Tuning a helical minibinder against a Devosia DUF3828 protein

The target was a DUF3828 domain-containing protein from Devosia sp., possibly just one domain of it. The binding site lay almost entirely on its loops, and the binder was an 80-residue miniprotein.

Target sequence: MRPVITTILFSTLCLPAAAQPVTLTPQQVGQIFCIARLGNDMAPVGGLLTADLAATISAAEARNEEVRRGHPDEKPPLGDGIPWQAFPDYADQCEAGKVTFMMDEARVALDYAFTTYPDAGFTDTLSLRLVEDPLGTRVWRIDDIAYANGANLRAALASAFLD

Starting binder: SDEEFEEVMKKYFRIKGHLDEAMRLGNLDWSIIQAKYIVSMLSYHLKNDDLTPEQRRILEEKLAEVRRILAELEAEKARQ

This is the structural model for those sequences.
Amino acid sequence: MRPVITTILFSTLCLPAAAQPVTLTPQQVGQIFCIARLGNDMAPVGGLLTADLAATISAAEARNEEVRRGHPDEKPPLGDGIPWQAFPDYADQCEAGKVTFMMDEARVALDYAFTTYPDAGFTDTLSLRLVEDPLGTRVWRIDDIAYANGANLRAALASAFLD
Amino acid sequence: SDEEFEEVMKKYFRIKGHLDEAMRLGNLDWSIIQAKYIVSMLSYHLKNDDLTPEQRRILEEKLAEVRRILAELEAEKARQ
Repeated sequence: MRPVITTILFSTLCLPAAAQPVTLTPQQVGQIFCIARLGNDMAPVGGLLTADLAATISAAEARNEEVRRGHPDEKPPLGDGIPWQAFPDYADQCEAGKVTFMMDEARVALDYAFTTYPDAGFTDTLSLRLVEDPLGTRVWRIDDIAYANGANLRAALASAFLD
Repeated sequence: SDEEFEEVMKKYFRIKGHLDEAMRLGNLDWSIIQAKYIVSMLSYHLKNDDLTPEQRRILEEKLAEVRRILAELEAEKARQ
């Protein structure tokens, strides 16, 4: 009688490490915001907003367009678009500056400058929130903009359509 | 050129309106930002544009006015 030794091979399943999703830091969110401002194209920022801010902006854009179509000889309440920055003239320099953290919030300085007018410039601040995406990943999203003049984007959108 | 001068004057009156409103509301930091833009903008165009003597006089007068405003705003900020 030959004894049959059944060797049970415990394979440690070394599962392939799931690729960590690439997430943006607050400063990187600010850098992308600056790129969009300098390119005069806010499409790259659309995916970087909180759901609530994106909905607020979408509603404001729709209402502004409705007023524009209804009164084509008048300037609509938001003019030609969303007020993404404090100073109306186009700056040709934008840098993501100081970042400040507090719990699940972050603030990113946006330092705007004018090459032609070297003493001019202003700083707005992105207000970011740490939110959870559908996969459970914690991601930074823009929830407001604090303007250099002390106002903010959410208040500007809320007040634009008041009588 | 006259076209360049008209564009500078349009920009001046637009930003001056913002400066006057900021000062009326007592927004010191925002007032300083507006005044610095005007000073830098007028200084650039006085240096680089081909202006008639009358156009140059007008811009110099406005530059001097806003420089006085800026000096007063900065002095007020230093007292805070």

On the target, the site comprised A86 to D89, the stretch from F114 to the strand residue F122, and A148 and N149. The binder faced it with helix 1 (K11, R14, I15, H18), a loop (N27) and helix 2 (W30 through H45). All mutations were in the binder, and each variant was built on the running best, initially the starting design. Nothing here was measured: structures and outcomes alike came from computational prediction.

The I15F/I33K/Y37H variant's predicted engagement with the target faded sharply. No reliable pose emerged. Binder I15 had rested on target F87 and I33 on F122, while Y37 had lain against F87, F114, Y117 and A120 and hydrogen-bonded to D89. A charge beside F122 or a smaller ring at 37 could each have disturbed this largely nonpolar surface.

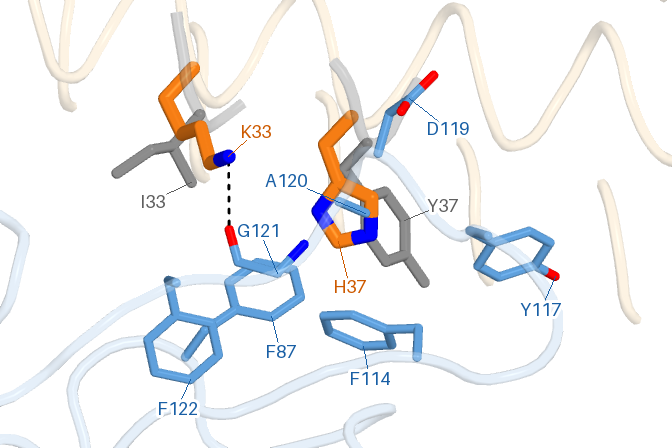
Y37H and I33K near target F87, F114, Y117 and F122, with old side chains in gray, new ones in orange and target residues in blue. Throughout, dashed lines are the polar contacts of just the one model drawn; the text follows the consensus of the predictions, so the two can differ.

The Y37F/Y44F/H45F variant, set against the running best, was predicted to be a much weaker binder. Phenylalanines at 37 and 44 preserved the tyrosines' packing, but the hydrogen bonds from 37 to target D89 and from 45 to target Y117 vanished. Binder K11 also lost its bond to Y117, and S40 let go of target D119. Ring packing alone seemed insufficient.

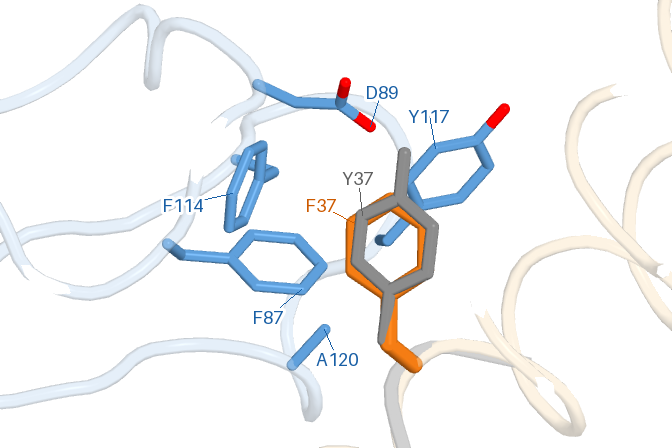
Y37F among target F87, D89, F114, Y117 and A120.

Y37F/H45N seemed, in the model, to hurt binding badly. Binder F37 again kept its packing without the bond to target D89, and N45 only grazed Y117. Binder K11 traded its bond to Y117 for a salt bridge with D89, and S40 again left D119. Since Y44 was untouched, changes at 37 and 45 together sufficed to unsettle the polar contacts.

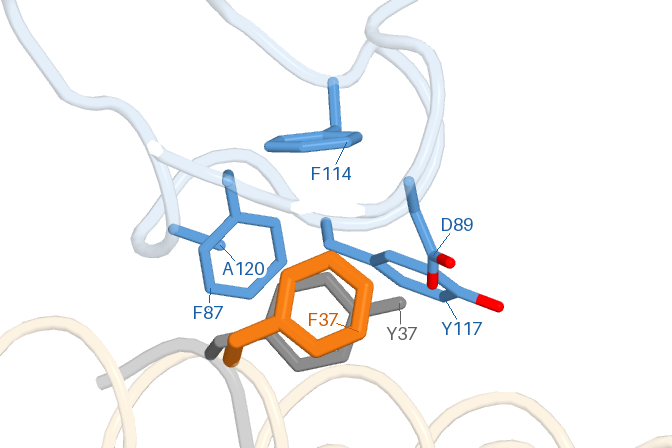
Y37F with target F87, D89, F114, Y117 and A120 around it.

Against the target, the I15L/N27G/S40Q form was predicted to perform far worse than the running best. Its placement was uncertain. Besides reshaping a contact with target F87, it removed two side chains that had hydrogen-bonded to the target backbone, N27 at N149 and S40 at D119. Glycine cannot replace such a side chain, and glutamine may have been too long for serine's place.

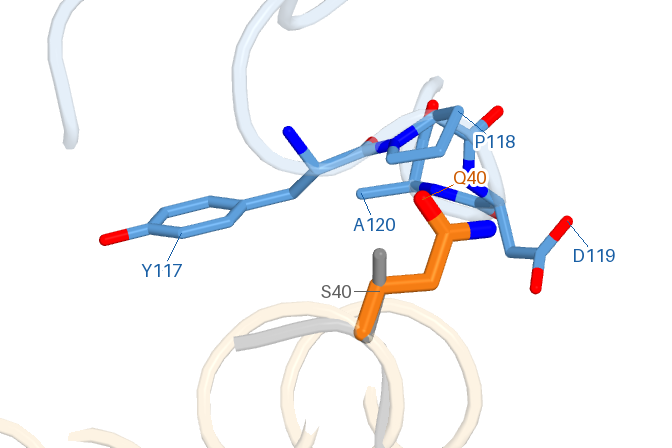
S40Q beside target Y117, P118, D119 and A120, with the variant laid onto the earlier design's pose.

With I15W/M41L, modelled engagement fell steeply. Binder W15 reached beyond target F87 to F114 and A120, and L41 stayed on Y117 as methionine had. However, binder Y37 lost both F114 and its bond to D89, and I33 lost F122. The bulky tryptophan may have intruded on space that Y37 needed, so its extra contacts came at a neighbor's expense.

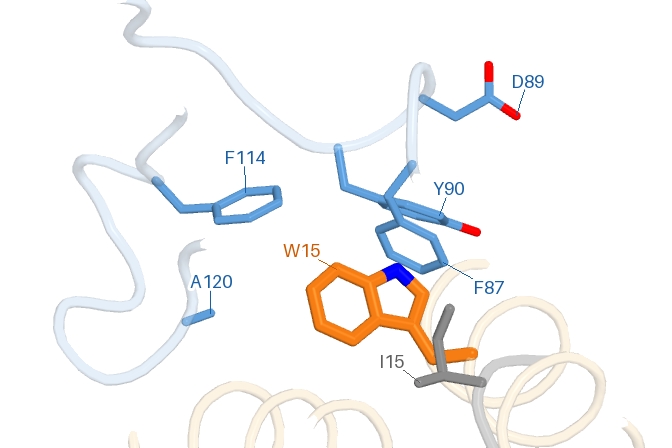
I15W near target F87, D89, Y90, F114 and A120.

The R14F/I33R variant was expected to bind much more weakly than the running best. The model could not place it convincingly. Binder R14 had formed a salt bridge with target D89, which phenylalanine cannot do. Arginine at 33, like lysine earlier, replaced a hydrophobic partner of target F122 with a long, charged one, though neither was tested alone.

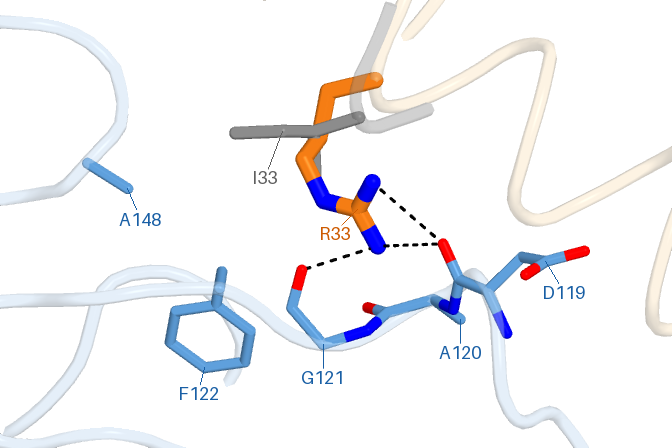
I33R near target A120, G121, F122 and A148.

K11F/K36E appeared very harmful to predicted binding. It too lacked a dependable pose. Binder K11 had hydrogen-bonded to target Y117, whereas K36 had only brushed D119. Losing both lysines and adding a glutamate made the binder more negative, plausibly a poor match for a site bearing D89 and D119.

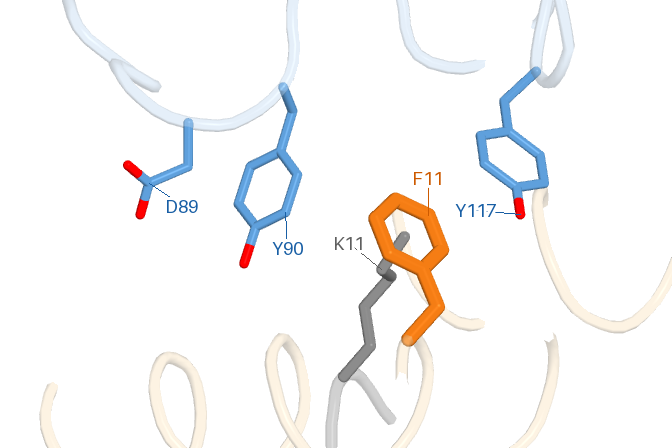
K11F near target D89, Y90 and Y117.

The Q34E/M41L form fared far worse than the running best in the prediction. Binder Q34 had packed on target F87, but E34 instead touched and hydrogen-bonded to Y90. Binder L41 remained on Y117 and I33 picked up F87, while R14 lost its salt bridge and W30 lost A86 and A148. This suggested a shifted binder, perhaps because glutamate was uncomfortable against F87.

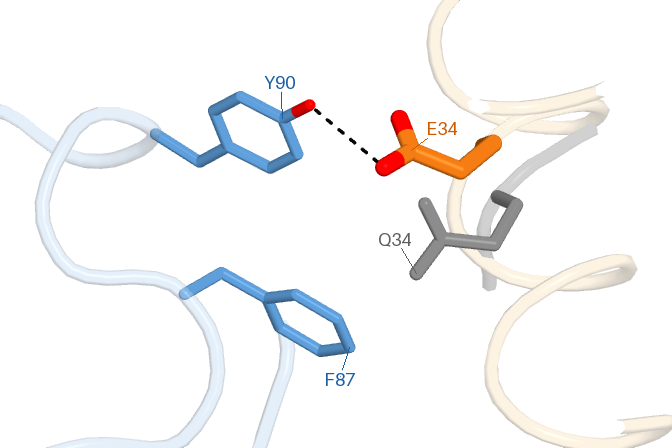
Q34E beside target F87 and Y90.

The Y37I/M41F/Y44D variant's engagement likely dropped a long way, according to the model. No trustworthy complex was found. All three original residues had packed on target Y117, with Y44 also covering T116. Removing two aromatic rings and enlarging the residue between them probably spoiled the fit around Y117.

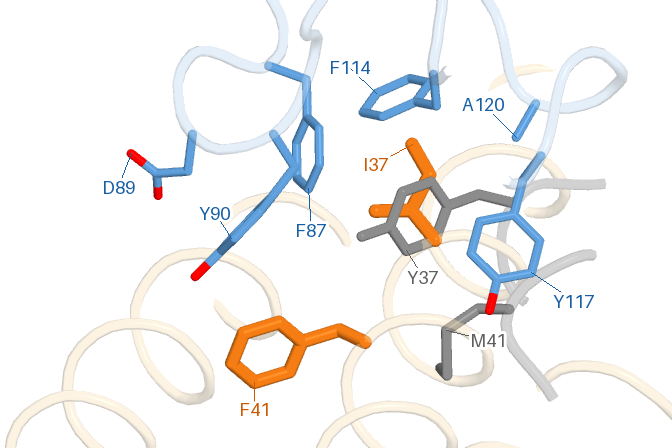
Y37I and M41F near target F87, D89, F114 and Y117.

The F13L/I15F/I33V variant, set against the running best, was predicted to be a much stronger binder. Binder F15 added target P88 to its contact with F87, and V33 touched F87 as well as F122. Position 13 had no consistent target contact before or after, and R14 gave up its salt bridge with D89. Fuller nonpolar packing around F87 was a plausible explanation, although no single mutation could be credited. All three were carried forward in the new running best.

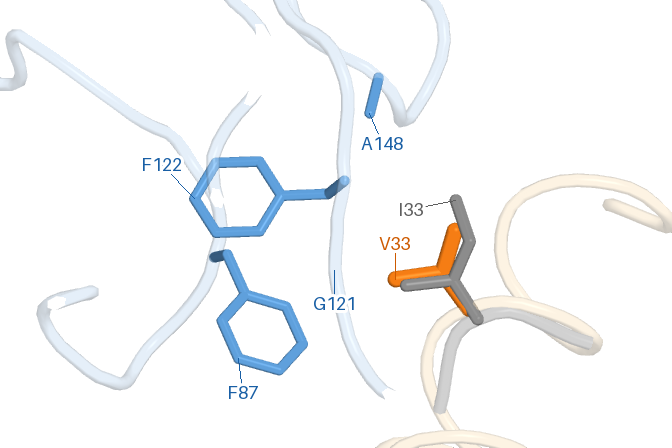
I33V near target F87, G121, F122 and A148.

K11D/Y44L/H45F seemed to damage modelled binding severely. The pose could not be established. Binder K11 and H45 had both hydrogen-bonded to target Y117, and Y44 had packed on it and on T116. The variant thus altered three partners of one target residue, while also introducing an acid near target D89.

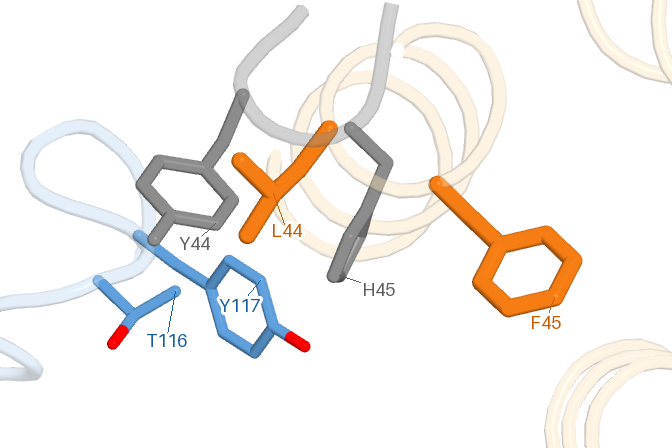
Y44L and H45F beside target T116 and Y117.

Against the target, the Q34W/M41I/Y44F form was computed to do far worse than the running best. It had no convincing docked arrangement. Tryptophan may have been too large where Q34 had met target F87, and beta-branched isoleucine may have fitted Y117 less well than flexible methionine. Without a pose, these remained guesses.

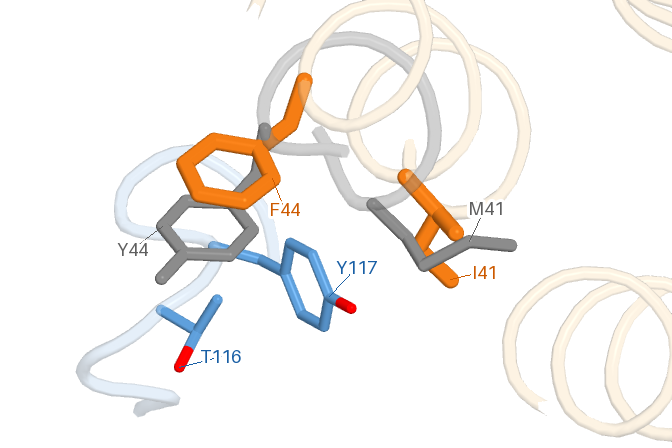
Y44F and M41I beside target T116 and Y117.

Predicted engagement weakened greatly with H18Y/Q34P/Y44F. Binder Y18 added target F87 to histidine's contact with P88, P34 and F44 kept their predecessors' partners, and H45 gained packing on Y117. Yet binder F15 lost P88, and Y37 lost F87 and its bond to D89. Proline may have distorted helix 2, or the larger ring at 18 may have crowded its neighbors.

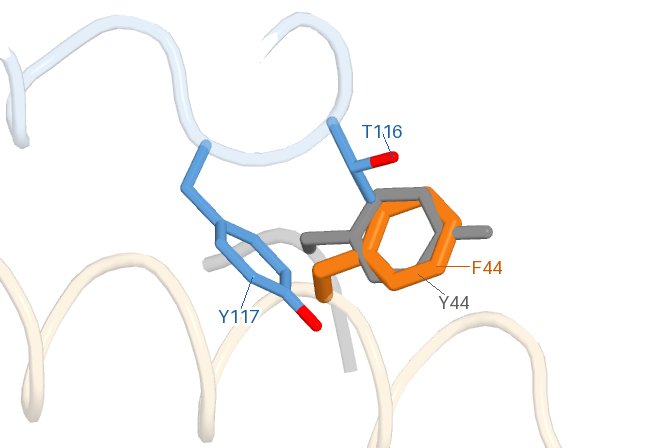
Y44F next to target T116 and Y117.

The Y44Q/H45V variant came out as a much weaker predicted binder than the running best. Its position on the target was unresolved. Glutamine removed the ring that had covered target T116 and Y117, and valine could not reproduce histidine's hydrogen bond to Y117. This end of helix 2 therefore appeared important, whichever mutation mattered more.

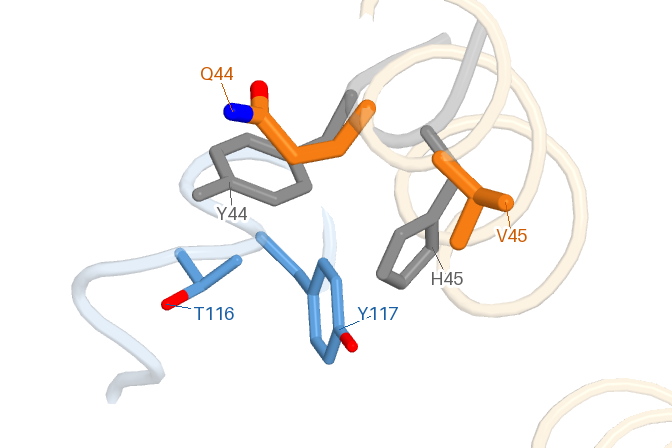
Y44Q and H45V near target T116 and Y117.

Y12F/Q34L seemed to help predicted binding. Binder L34 packed on target F87 as glutamine had, and position 12 had no stable target contact in either form. Nearby, binder R14 gained packing on P88 and F15 on D89. Leucine plausibly offered F87 a better hydrophobic partner while suiting the helix, though an indirect effect of Y12F could not be excluded. Both mutations joined the running best.

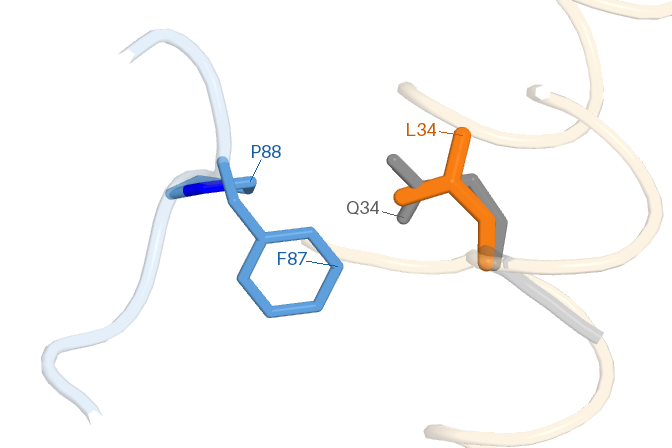
Q34L beside target F87 and P88.

The F15L/L34Q/Y44F form performed far below the running best in the model. Binder L15 retained only F87 of phenylalanine's three target partners, while Q34 and F44 kept the existing contacts. Binder R14 lost its packing and backbone hydrogen bond at P88, and K11 lost its bond to Y117. Leucine perhaps spanned the target loop less well, but the other two mutations may have contributed.

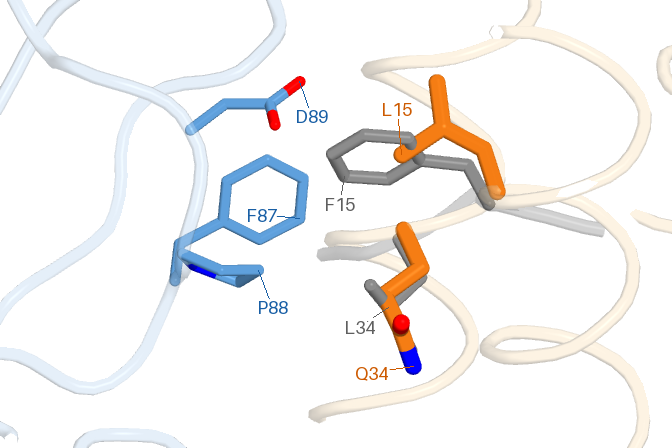
F15L and L34Q near target F87, P88 and D89.

The overall best design carried Y12F/F13L/I15F/I33V/Q34L. It was predicted to bind far better than the start, and its interface was modelled with confidence.

Final binder: SDEEFEEVMKKFLRFKGHLDEAMRLGNLDWSIVLAKYIVSMLSYHLKNDDLTPEQRRILEEKLAEVRRILAELEAEKARQ

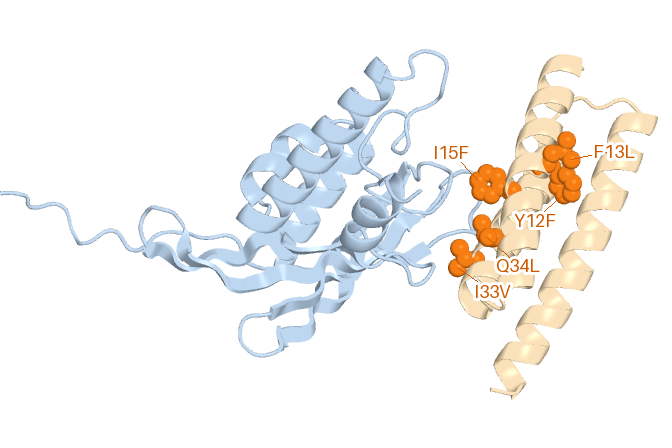
The whole final complex, with the target in pale blue, the binder in pale orange and side chains that differ from the start as orange spheres.

The predictions favored a snug hydrophobic surround for target F87. In the best design this came from binder F15, W30, V33, L34 and Y37, with R14 and H18 on P88, and N27 and W30 holding the N149 edge. Phenylalanine at 15, a small nonpolar residue at 33 and leucine at 34 suited this patch in combination, although I15F had also appeared in a poorly performing variant.

Around target Y117, the predictions favored keeping the original mix of packing and hydrogen bonding. That meant tyrosine at binder position 37, with its hydroxyl reaching D89, K11 and H45 as hydrogen-bond partners of Y117, and S40, M41 and Y44 packed against it. Every variant that altered one of these positions did much worse, even when the replacement preserved the packing.

Since mutations always came in groups, the cautions were inferences. The predictions argued against charged residues at 33 or 34, tryptophan at 15 or 34, proline within helix 2, added acids near this aspartate-bearing site, and above all stripping away the polar groups that met target D89 and Y117.